Side-chain replacements in a nanobody against a ThsB TIR-like protein

An exposed phenylalanine, flanked on its strand by a tyrosine and an aspartate, marks this binding site on the Thoeris protein ThsB TIR-like domain-containing protein of an unclassified Methanosphaera. The binder is a 123-residue nanobody. All structures and binding effects described here come from computation, and none has been measured.

The target sequence, possibly one domain of the protein: MTNETKNIYISYNHTDKYFKDKLNKIIGEKYKITSSPQEYSIKNNINRYFEQLENNSEDIVIVLIGTDTYKSKNVDWEIEYGLSHDSCIIGLCLPTNDDYRKKTVNPSKLPIKLVNNLYSGYASYFDWTDNIEDLEEYIDISYNQKMNKHAIMF

The starting nanobody: DVQLVESGGGLVQPGGSLRLSCAASGFTLSRDSNGWFRQAPGKEREFIGAIYRIGDIKFYAVSEWGRFTISRDNSKNTLYLQMNSLRPEDTAVYYCAAGKSRIVFLSESYDYWGQGTLVTVSS

Modelled complex:
């Protein structure tokens, strides 16, 4: 583990809020956590939302992969800005996603920028776990993996 | 000491199916990531699919989604590739690979390779 506290941005579709809150409870004492704002807040002031994304200082974007995450425009934007900041991108497949039970990944059901960066080796992908030691290991593996790769912006 | 041996290649008609096997000896497949790659004449080796050692999550090349299935029988220490709806473009030498790879999509991330088995899809 590094001795610097890493900033983590949790990107998620609004229907997966339970898991965003749960992840924050699991790792929030080890990392500085921020996350997607509520959907109505984004709609009420889209320019402020983009200004906040542009000025974020996150080290890691964890994308919660629920059933509908690939359809979520806020997730697409949050991945894009994370890539522009050279952030580590981690997909974390939720137990509510059929891919979790099947232990397989349907690439057509992932955000496209996550797919492109996963296959290039910049991003990582894991199944959800409640175990903080596993989550810390996934973060370390992913952060070290991206060091020799370039983000794909499309 | 460490060996991967592919089998099951051969001639098959377009639209047909074929199941490839990869028997491992000298190490345990389930402790590694396992991958399938292919190389057509005059082309670079390309990723087909893999089982990632963390969580045993299966990944496939986007272009092959739905046609190919990877499986592993741990009691036989054997990796399989089921190929359906075969096309002449699938003609290639097929390789299995294993290693502690952190990036299962890239051939340079694998430590052990089989000699390959030829699949020919032709009328």
């Amino acid at each position: 583990m590094t001795n610097e506290t890493k900033n983590i941005y949790i990107s998620y579709n609004h229907t997966d809020k339970y898991f965003k809150d749960k992840l924050n409870k699991i790792i929030g004492e080890k990392y500085k956590i921020t996350s997607s704002p509520q959907e109505y807040s984004i709609k009420n002031n889209i320019n402020r939302y983009f200004e906040q994304l542009e000025n974020n200082s996150e080290d890691i974007v964890i994308v919660l992969i629920g059933t509908d995450t690939y359809k979520s425009k806020n997730v697409d934007w949050e991945i894009e800005y994370g890539l522009s900041h050279d952030s580590c991108i981690i997909g974390l497949c939720l137990p509510t996603n059929d891919d979790y039970r099947k232990k397989t990944v349907n690439p057509s059901k992932l955000p496209i920028k996550l797919v492109n960066n996963l296959y290039s080796g910049y991003a990582s992908y894991f199944d959800w776990t409640d175990n903080i030691e596993d989550l810390e290991e996934y973060i370390d593996i992913s952060y070290n993996q991206k060091m020799n790769k370039h983000a794909i912006m499309f | 000491d460490v060996q991967l041996v592919e089998s099951g290649g051969g001639l098959v008609q377009p639209g047909g199916s074929l199941r490839l096997s990869c028997a491992a000896s000298g190490f345990t497949l389930s402790r590694d990531s396992n991958g399938w790659f292919r190389q057509a004449p005059g082309k670079e080796r390309e990723f087909i699919g893999a089982i990632y050692r963390i969580g045993d999550i299966k990944f496939y090349a986007v272009s092959e989604w739905g046609r190919f299935t990877i499986s592993r029988d741990n009691s036989k220490n054997t990796l399989y590739l089921q190929m359906n709806s075969l096309r002449p473009e699938d003609t290639a030498v097929y390789y299995c690979a294993a290693g502690k790879s952190r990036i299962v999509f890239l051939s340079e991330s694998y430590d052990y390779w089989g000699q390959g088995t030829l699949v020919t899809v032709s009328s």

Residues are numbered sequentially along each chain, without an antibody scheme. Each round makes one replacement in the working design, the best so far, and is judged against it.

The binder's Phe59, in CDR2, rests against the target's Val105, Leu118 and Tyr125. Is F59L affinity-enhancing, affinity-reducing or affinity-neutral? It is predicted to be strongly affinity-reducing, and Phe59 stays. No reliable binding arrangement emerges, so there are no new contacts to explain the loss.

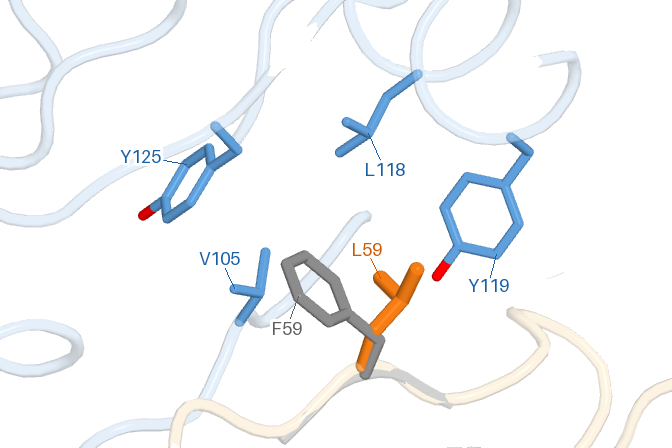
F59L laid onto the earlier design's pose, with the old side chain gray, the new one orange, and target residues Val105, Leu118, Tyr119 and Tyr125 blue. Dashes in these pictures mark polar contacts in a single prediction; the text counts only contacts that most of the models share.

Gly55 in CDR2 only grazes the target's Lys103. Would dropping G55Q mean missing a better binder? Yes, it is predicted to bind better, and it enters the working design. Gln55 makes a backbone hydrogen bond with Lys103 and lies against the target's Asp127 and Tyr138, hydrogen-bonding to Tyr138 and to the Asp127 backbone. The amide side chain probably helps by reaching polar partners that glycine cannot.

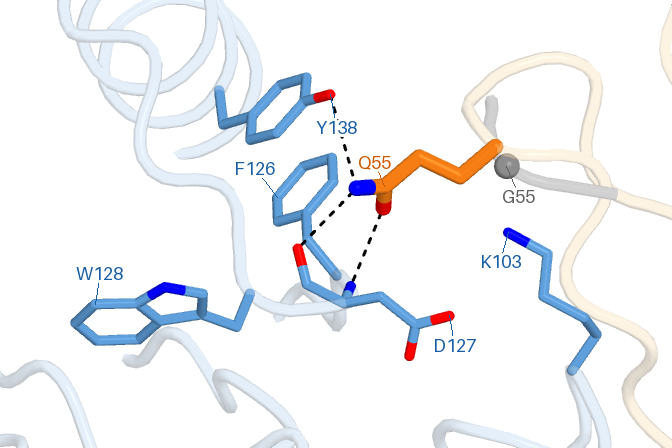
G55Q with target residues Lys103, Asp127 and Tyr138.

Arg102 in CDR3 touches Ile141 on a target helix. Is the R102N variant predicted to be the better binder? Yes, and it is carried forward. Asn102 touches the same isoleucine, so the contacts do not explain the gain. A short, neutral side chain may simply be easier to accommodate beside a hydrophobic residue.

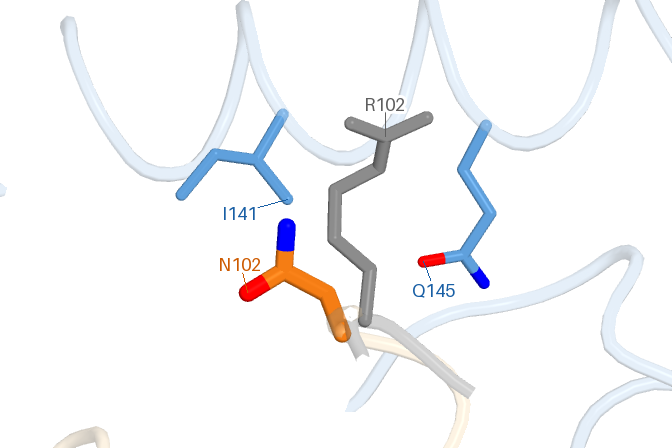
R102N with target residues Ile141 and Gln145.

Ile103, also in CDR3, sits against the target's Gly121 and Gln145. Does I103V damage the interface? No, predicted binding holds, though without a gain the working design keeps Ile103. Valine reaches both partners, which suggests that isoleucine's extra carbon adds little here.

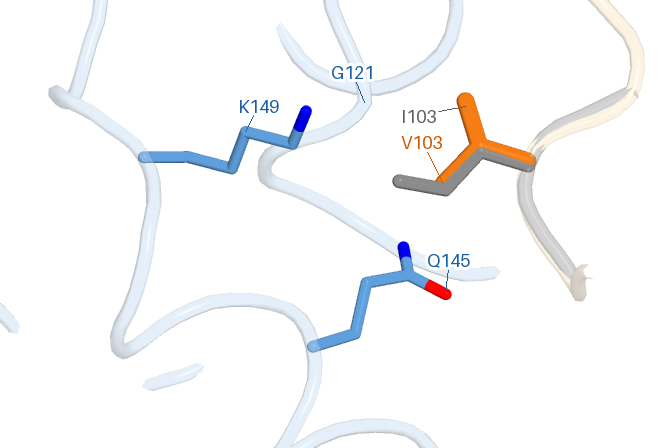
I103V with target residues Gly121, Gln145 and Lys149.

Ile57 in CDR2 lies along the target strand bearing Tyr125, Phe126 and Asp127. Does I57E undermine what the working design does well? Yes, severely, according to the prediction, and Ile57 stays. The variant cannot be placed on the target with confidence. A carboxylate is probably costly to bury against this largely aromatic stretch, and Asp127 may repel it.

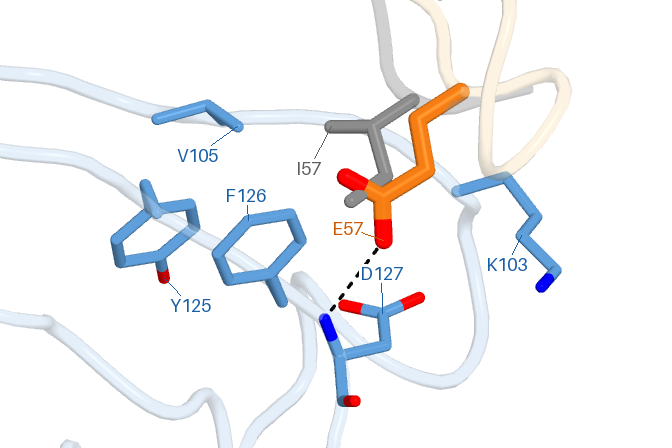
I57E with target residues Tyr125, Phe126 and Asp127.

Phe105 in CDR3 leans on the target's helical residues Leu118 and Tyr119. What is the verdict on F105I? Neutral, with computed binding about unchanged, so Phe105 remains. Ile105 touches Tyr119 and Ser120. Elsewhere, the binder's Ile57 picks up the target's Thr104, while its Ile103 loses the target's Gly121. A branched hydrophobic side chain seems able to stand in for the ring.

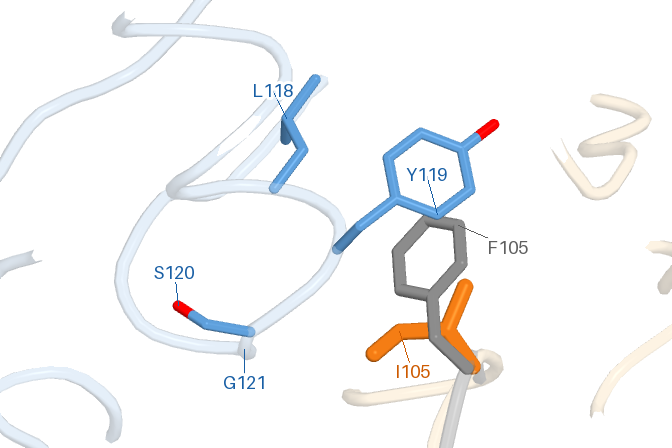
F105I with target residues Leu118, Tyr119, Ser120 and Gly121.

Ile54 in CDR2 nestles against the target's Phe126 and Tyr138. Does I54T enhance affinity, reduce it or leave it alone? It sharply reduces predicted affinity and is set aside. Threonine touches the same rings, so the identity of the partners does not account for the drop. Its smaller size and polar hydroxyl probably make it a poorer cover for aromatic surface.

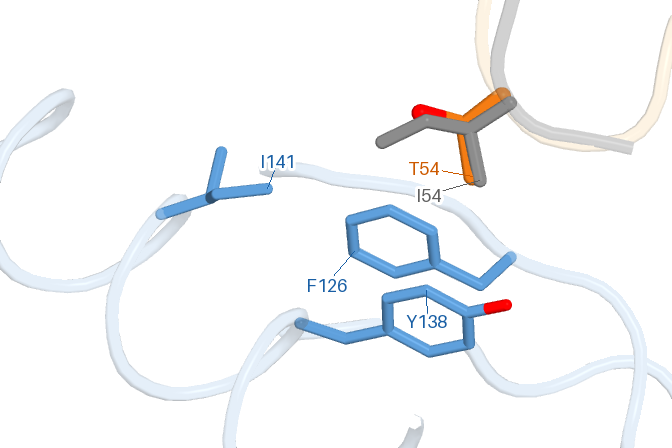
I54T with target residues Phe126, Tyr138 and Ile141.

F59Y adds a hydroxyl to the binder ring that meets the target's Val105, Leu118 and Tyr125. Would leaving it out mean overlooking a better binder? No, predicted binding declines steeply, and Phe59 is retained. The modelled complex is too uncertain to supply contacts. The hydroxyl may lack room or a hydrogen-bond partner in this nonpolar patch.

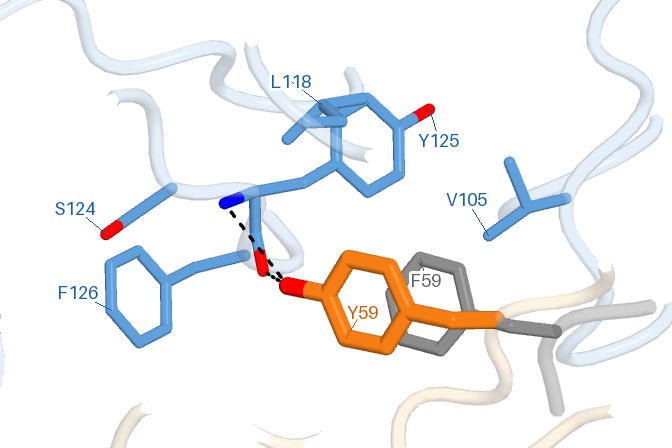
F59Y with target residues Val105, Leu118, Ser124 and Tyr125.

F59R puts a long, positive side chain in place of that same ring, beside the target's Val105, Leu118 and Tyr125. Is this variant expected to bind better? No, it is predicted to be far worse, and the working design stands. Again no dependable pose is found. The expense of burying a charge among hydrophobic residues is a plausible cause.

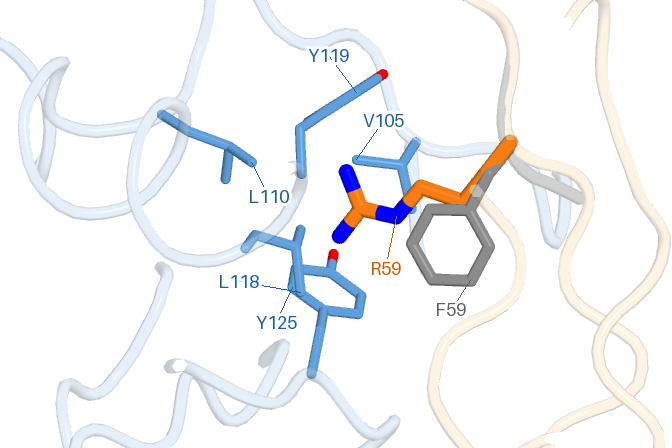
F59R laid onto the earlier design's pose, with target residues Val105, Leu110, Leu118 and Tyr125.

The binder's Gln55 has hydrogen bonds with the target's Lys103, Asp127 and Tyr138. Does Q55Y harm the interface? Yes, binding is expected to suffer greatly, so Gln55 stays. The variant has no convincing placement on the target. A bulky, rigid ring probably cannot reproduce the hydrogen bonds of the flexible amide and may crowd its surroundings.

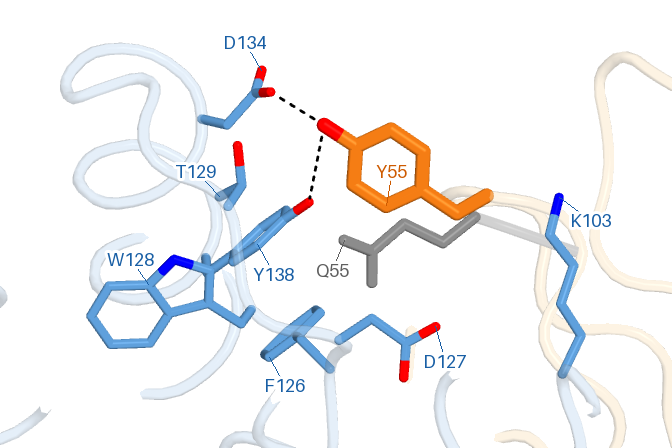
Q55Y with target residues Lys103, Asp127, Asp134 and Tyr138.

F59V offers a small, branched side chain where the binder's ring contacts the target's Val105, Leu118 and Tyr125. Does it undermine the working design? No, it keeps pace in predicted binding, although it is not adopted. Val59 touches the target's Val105 and Pro107. The binder's Tyr52 and Lys58 lose their packing against the target's Phe126 and Thr104, respectively, and its Tyr60 loses a backbone hydrogen bond to the target's Tyr119. These contacts do not explain why valine is tolerated when leucine is not. Shape may matter, since neither size nor hydrophobicity alone fits the results.

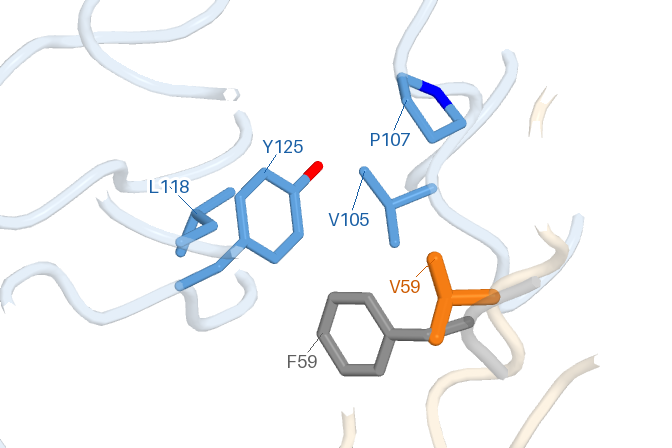
F59V with target residues Val105, Pro107, Leu118 and Tyr125.

I57F enlarges the binder residue lying on the target's Tyr125, Phe126 and Asp127. What is the verdict? Unfavourable, with weaker predicted binding, so Ile57 remains. Phe57 keeps those partners and adds the target's Lys103 and Val105. The binder's Gln55 gains contact with Phe126 as its Tyr52 loses it, and its Phe59 reaches the target's Leu110 and Tyr119. The ring may push its neighbours into a poorer fit despite the wider contact.

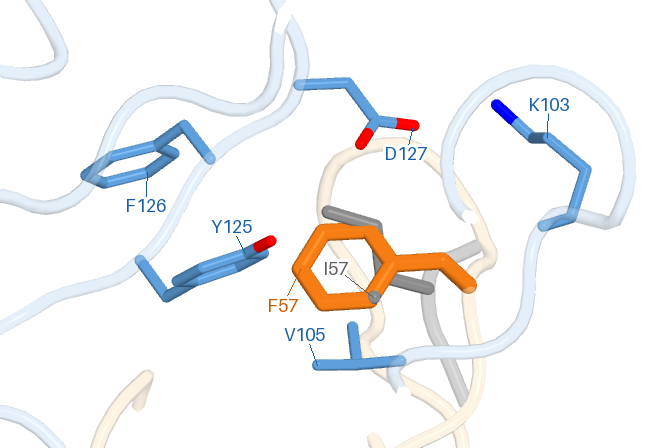
I57F with target residues Lys103, Val105, Tyr125, Phe126 and Asp127.

Asp56 in CDR2 just brushes the target's Lys103. How should D56E be classed: affinity-enhancing, affinity-reducing or affinity-neutral? It is computed to be affinity-neutral, and Asp56 is kept. Glutamate makes equally faint contact with Lys103. Lengthening a peripheral side chain while preserving its charge presumably changes little.

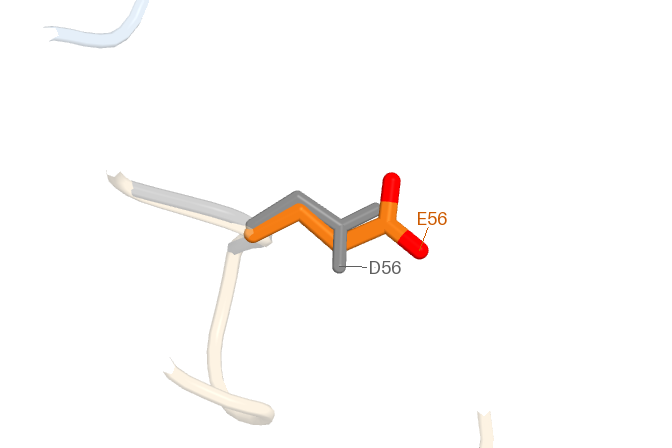
D56E, with no target residue near enough to be drawn.

I54K brings a positive charge to the binder position that covers the target's Phe126 and Tyr138. Would discarding it mean losing a better binder? No, modelled binding declines, and Ile54 stays. Lys54 forms a salt bridge with the target's Glu137 but gives up both rings. The ion pair probably repays only part of the lost hydrophobic packing, which could be why the penalty is smaller than with threonine.

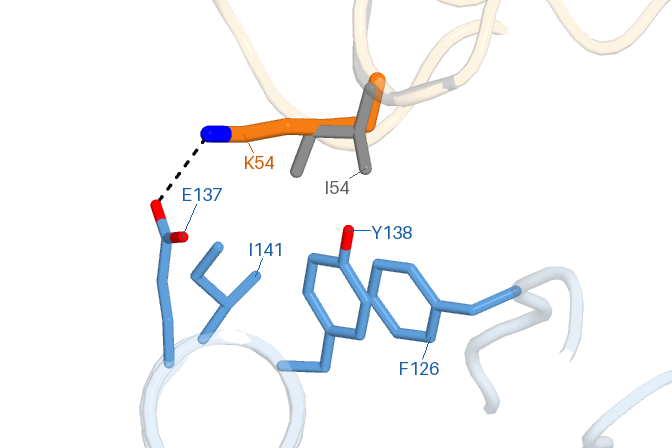
I54K with target residues Phe126, Glu137 and Tyr138.

I57R places arginine where the binder's isoleucine meets the target's Tyr125, Phe126 and Asp127. Is this variant predicted to be the better binder? No, it is predicted to be much worse and is left behind. Arg57 forms a salt bridge with Asp127, hydrogen-bonds to the target backbone at Asp99 and Thr104, and touches Cys93, Thr104, Val105 and Tyr125, but no longer Phe126. The binder's Gln55 now touches that ring, and its Val62 gains a backbone hydrogen bond to the target's Tyr119. Stripping water from a large charged group probably costs more than the new bonds return.

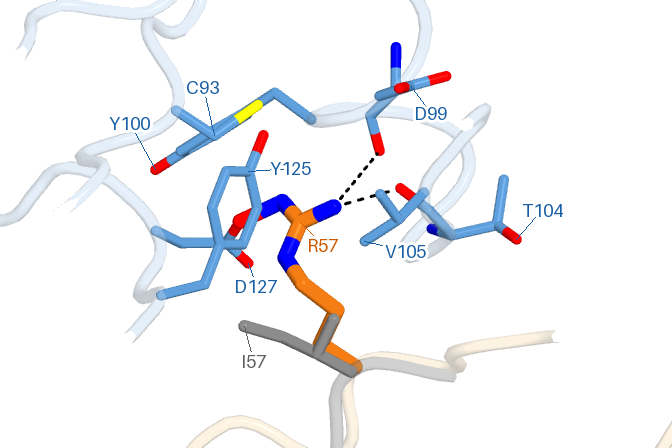
I57R with target residues Cys93, Asp99, Thr104, Tyr125 and Asp127.

Tyr52 in CDR2 rests on the target's Phe126. Does Y52R damage the interface? No, it is expected to benefit binding, and it joins the working design. Arg52 still touches Phe126 and adds a hydrogen bond to the target backbone at Tyr125. The binder's Asn102 also gains contact with Phe126 and a hydrogen bond to the target's Gln145. The added polar contacts are a likely source of the gain.

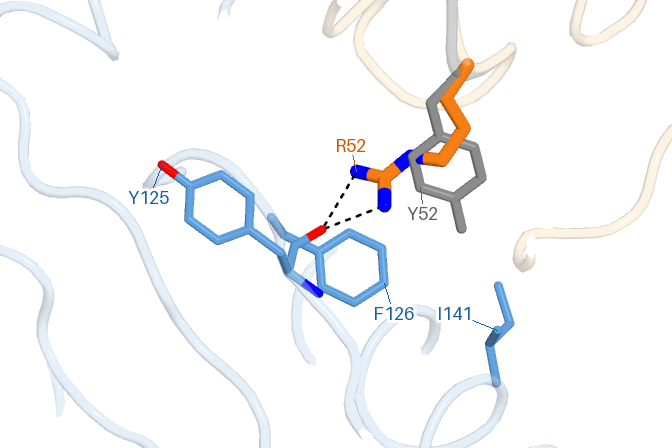
Y52R with target residues Tyr125, Phe126 and Ile141.

R52Q removes the charge from the binder residue that now touches the target's Phe126 and bonds to its Tyr125 backbone. Does it undermine the working design? No, predicted binding stays about level, and Arg52 is retained. Gln52 preserves the bond to Tyr125 without packing against Phe126. The binder's Asn102 loses its bond to the target's Gln145, while its Phe59 and Leu106 gain contact with the target's Leu118 and Ser120, respectively. The hydrogen bond common to arginine and glutamine therefore seems more important than charge.

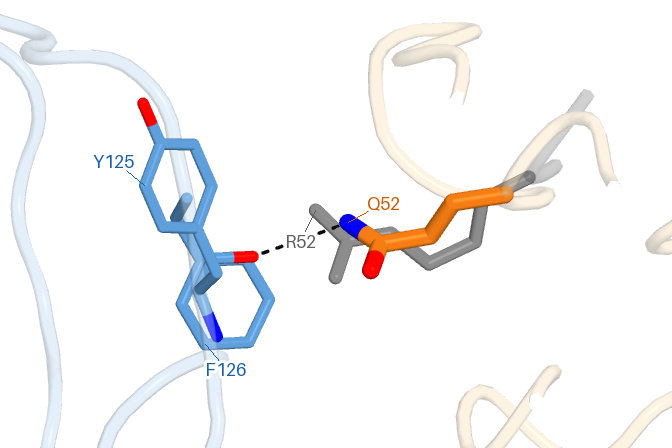
R52Q with target residues Tyr125 and Phe126.

The best design overall carries Y52R+G55Q+R102N. It is predicted to bind far better than the starting nanobody, and its interface is modelled with confidence.

Its sequence: DVQLVESGGGLVQPGGSLRLSCAASGFTLSRDSNGWFRQAPGKEREFIGAIRRIQDIKFYAVSEWGRFTISRDNSKNTLYLQMNSLRPEDTAVYYCAAGKSNIVFLSESYDYWGQGTLVTVSS

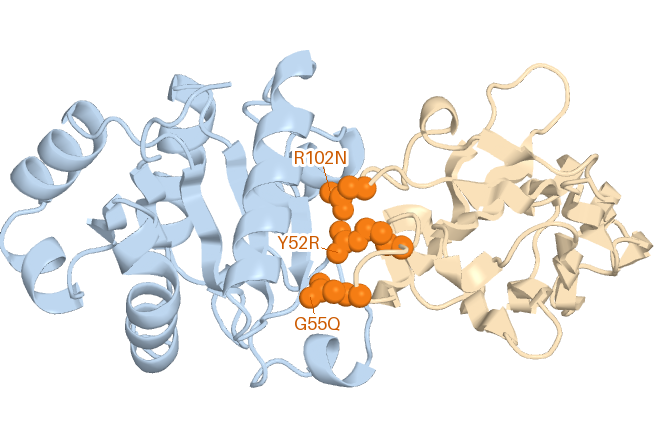
The whole final complex, with the target pale blue, the binder pale orange, and the side chains changed by Y52R+G55Q+R102N as orange spheres.

Against this target, the predictions favour an interface led by CDR2, covering the strand from Tyr125 to Asp127 and the nearby Tyr138. Binder positions 54 and 57 do best with branched hydrophobic side chains, isoleucine outperforming every alternative tried. Beside them, flexible hydrogen-bonding residues are favoured: glutamine at 55, and arginine or glutamine at 52, each reaching the target's backbone. Position 59 suits phenylalanine and tolerates valine.

In CDR3, asparagine is preferred to arginine at 102, while 103 and 105 accept the smaller hydrophobic residues tried. The binder's Lys58 pairs its backbone with the target loop from Lys103 to Val105, and its framework residues Tyr60, Val62 and Trp65 extend the interface around the target's Pro107 and Tyr119, although no round tests these positions.

The predictions argue against threonine or lysine at binder position 54, tyrosine at 55, either charge or a bulky ring at 57, and leucine, tyrosine or arginine at 59. They favour adding hydrogen bonds around well-fitted hydrophobic contacts over trading those contacts for a salt bridge.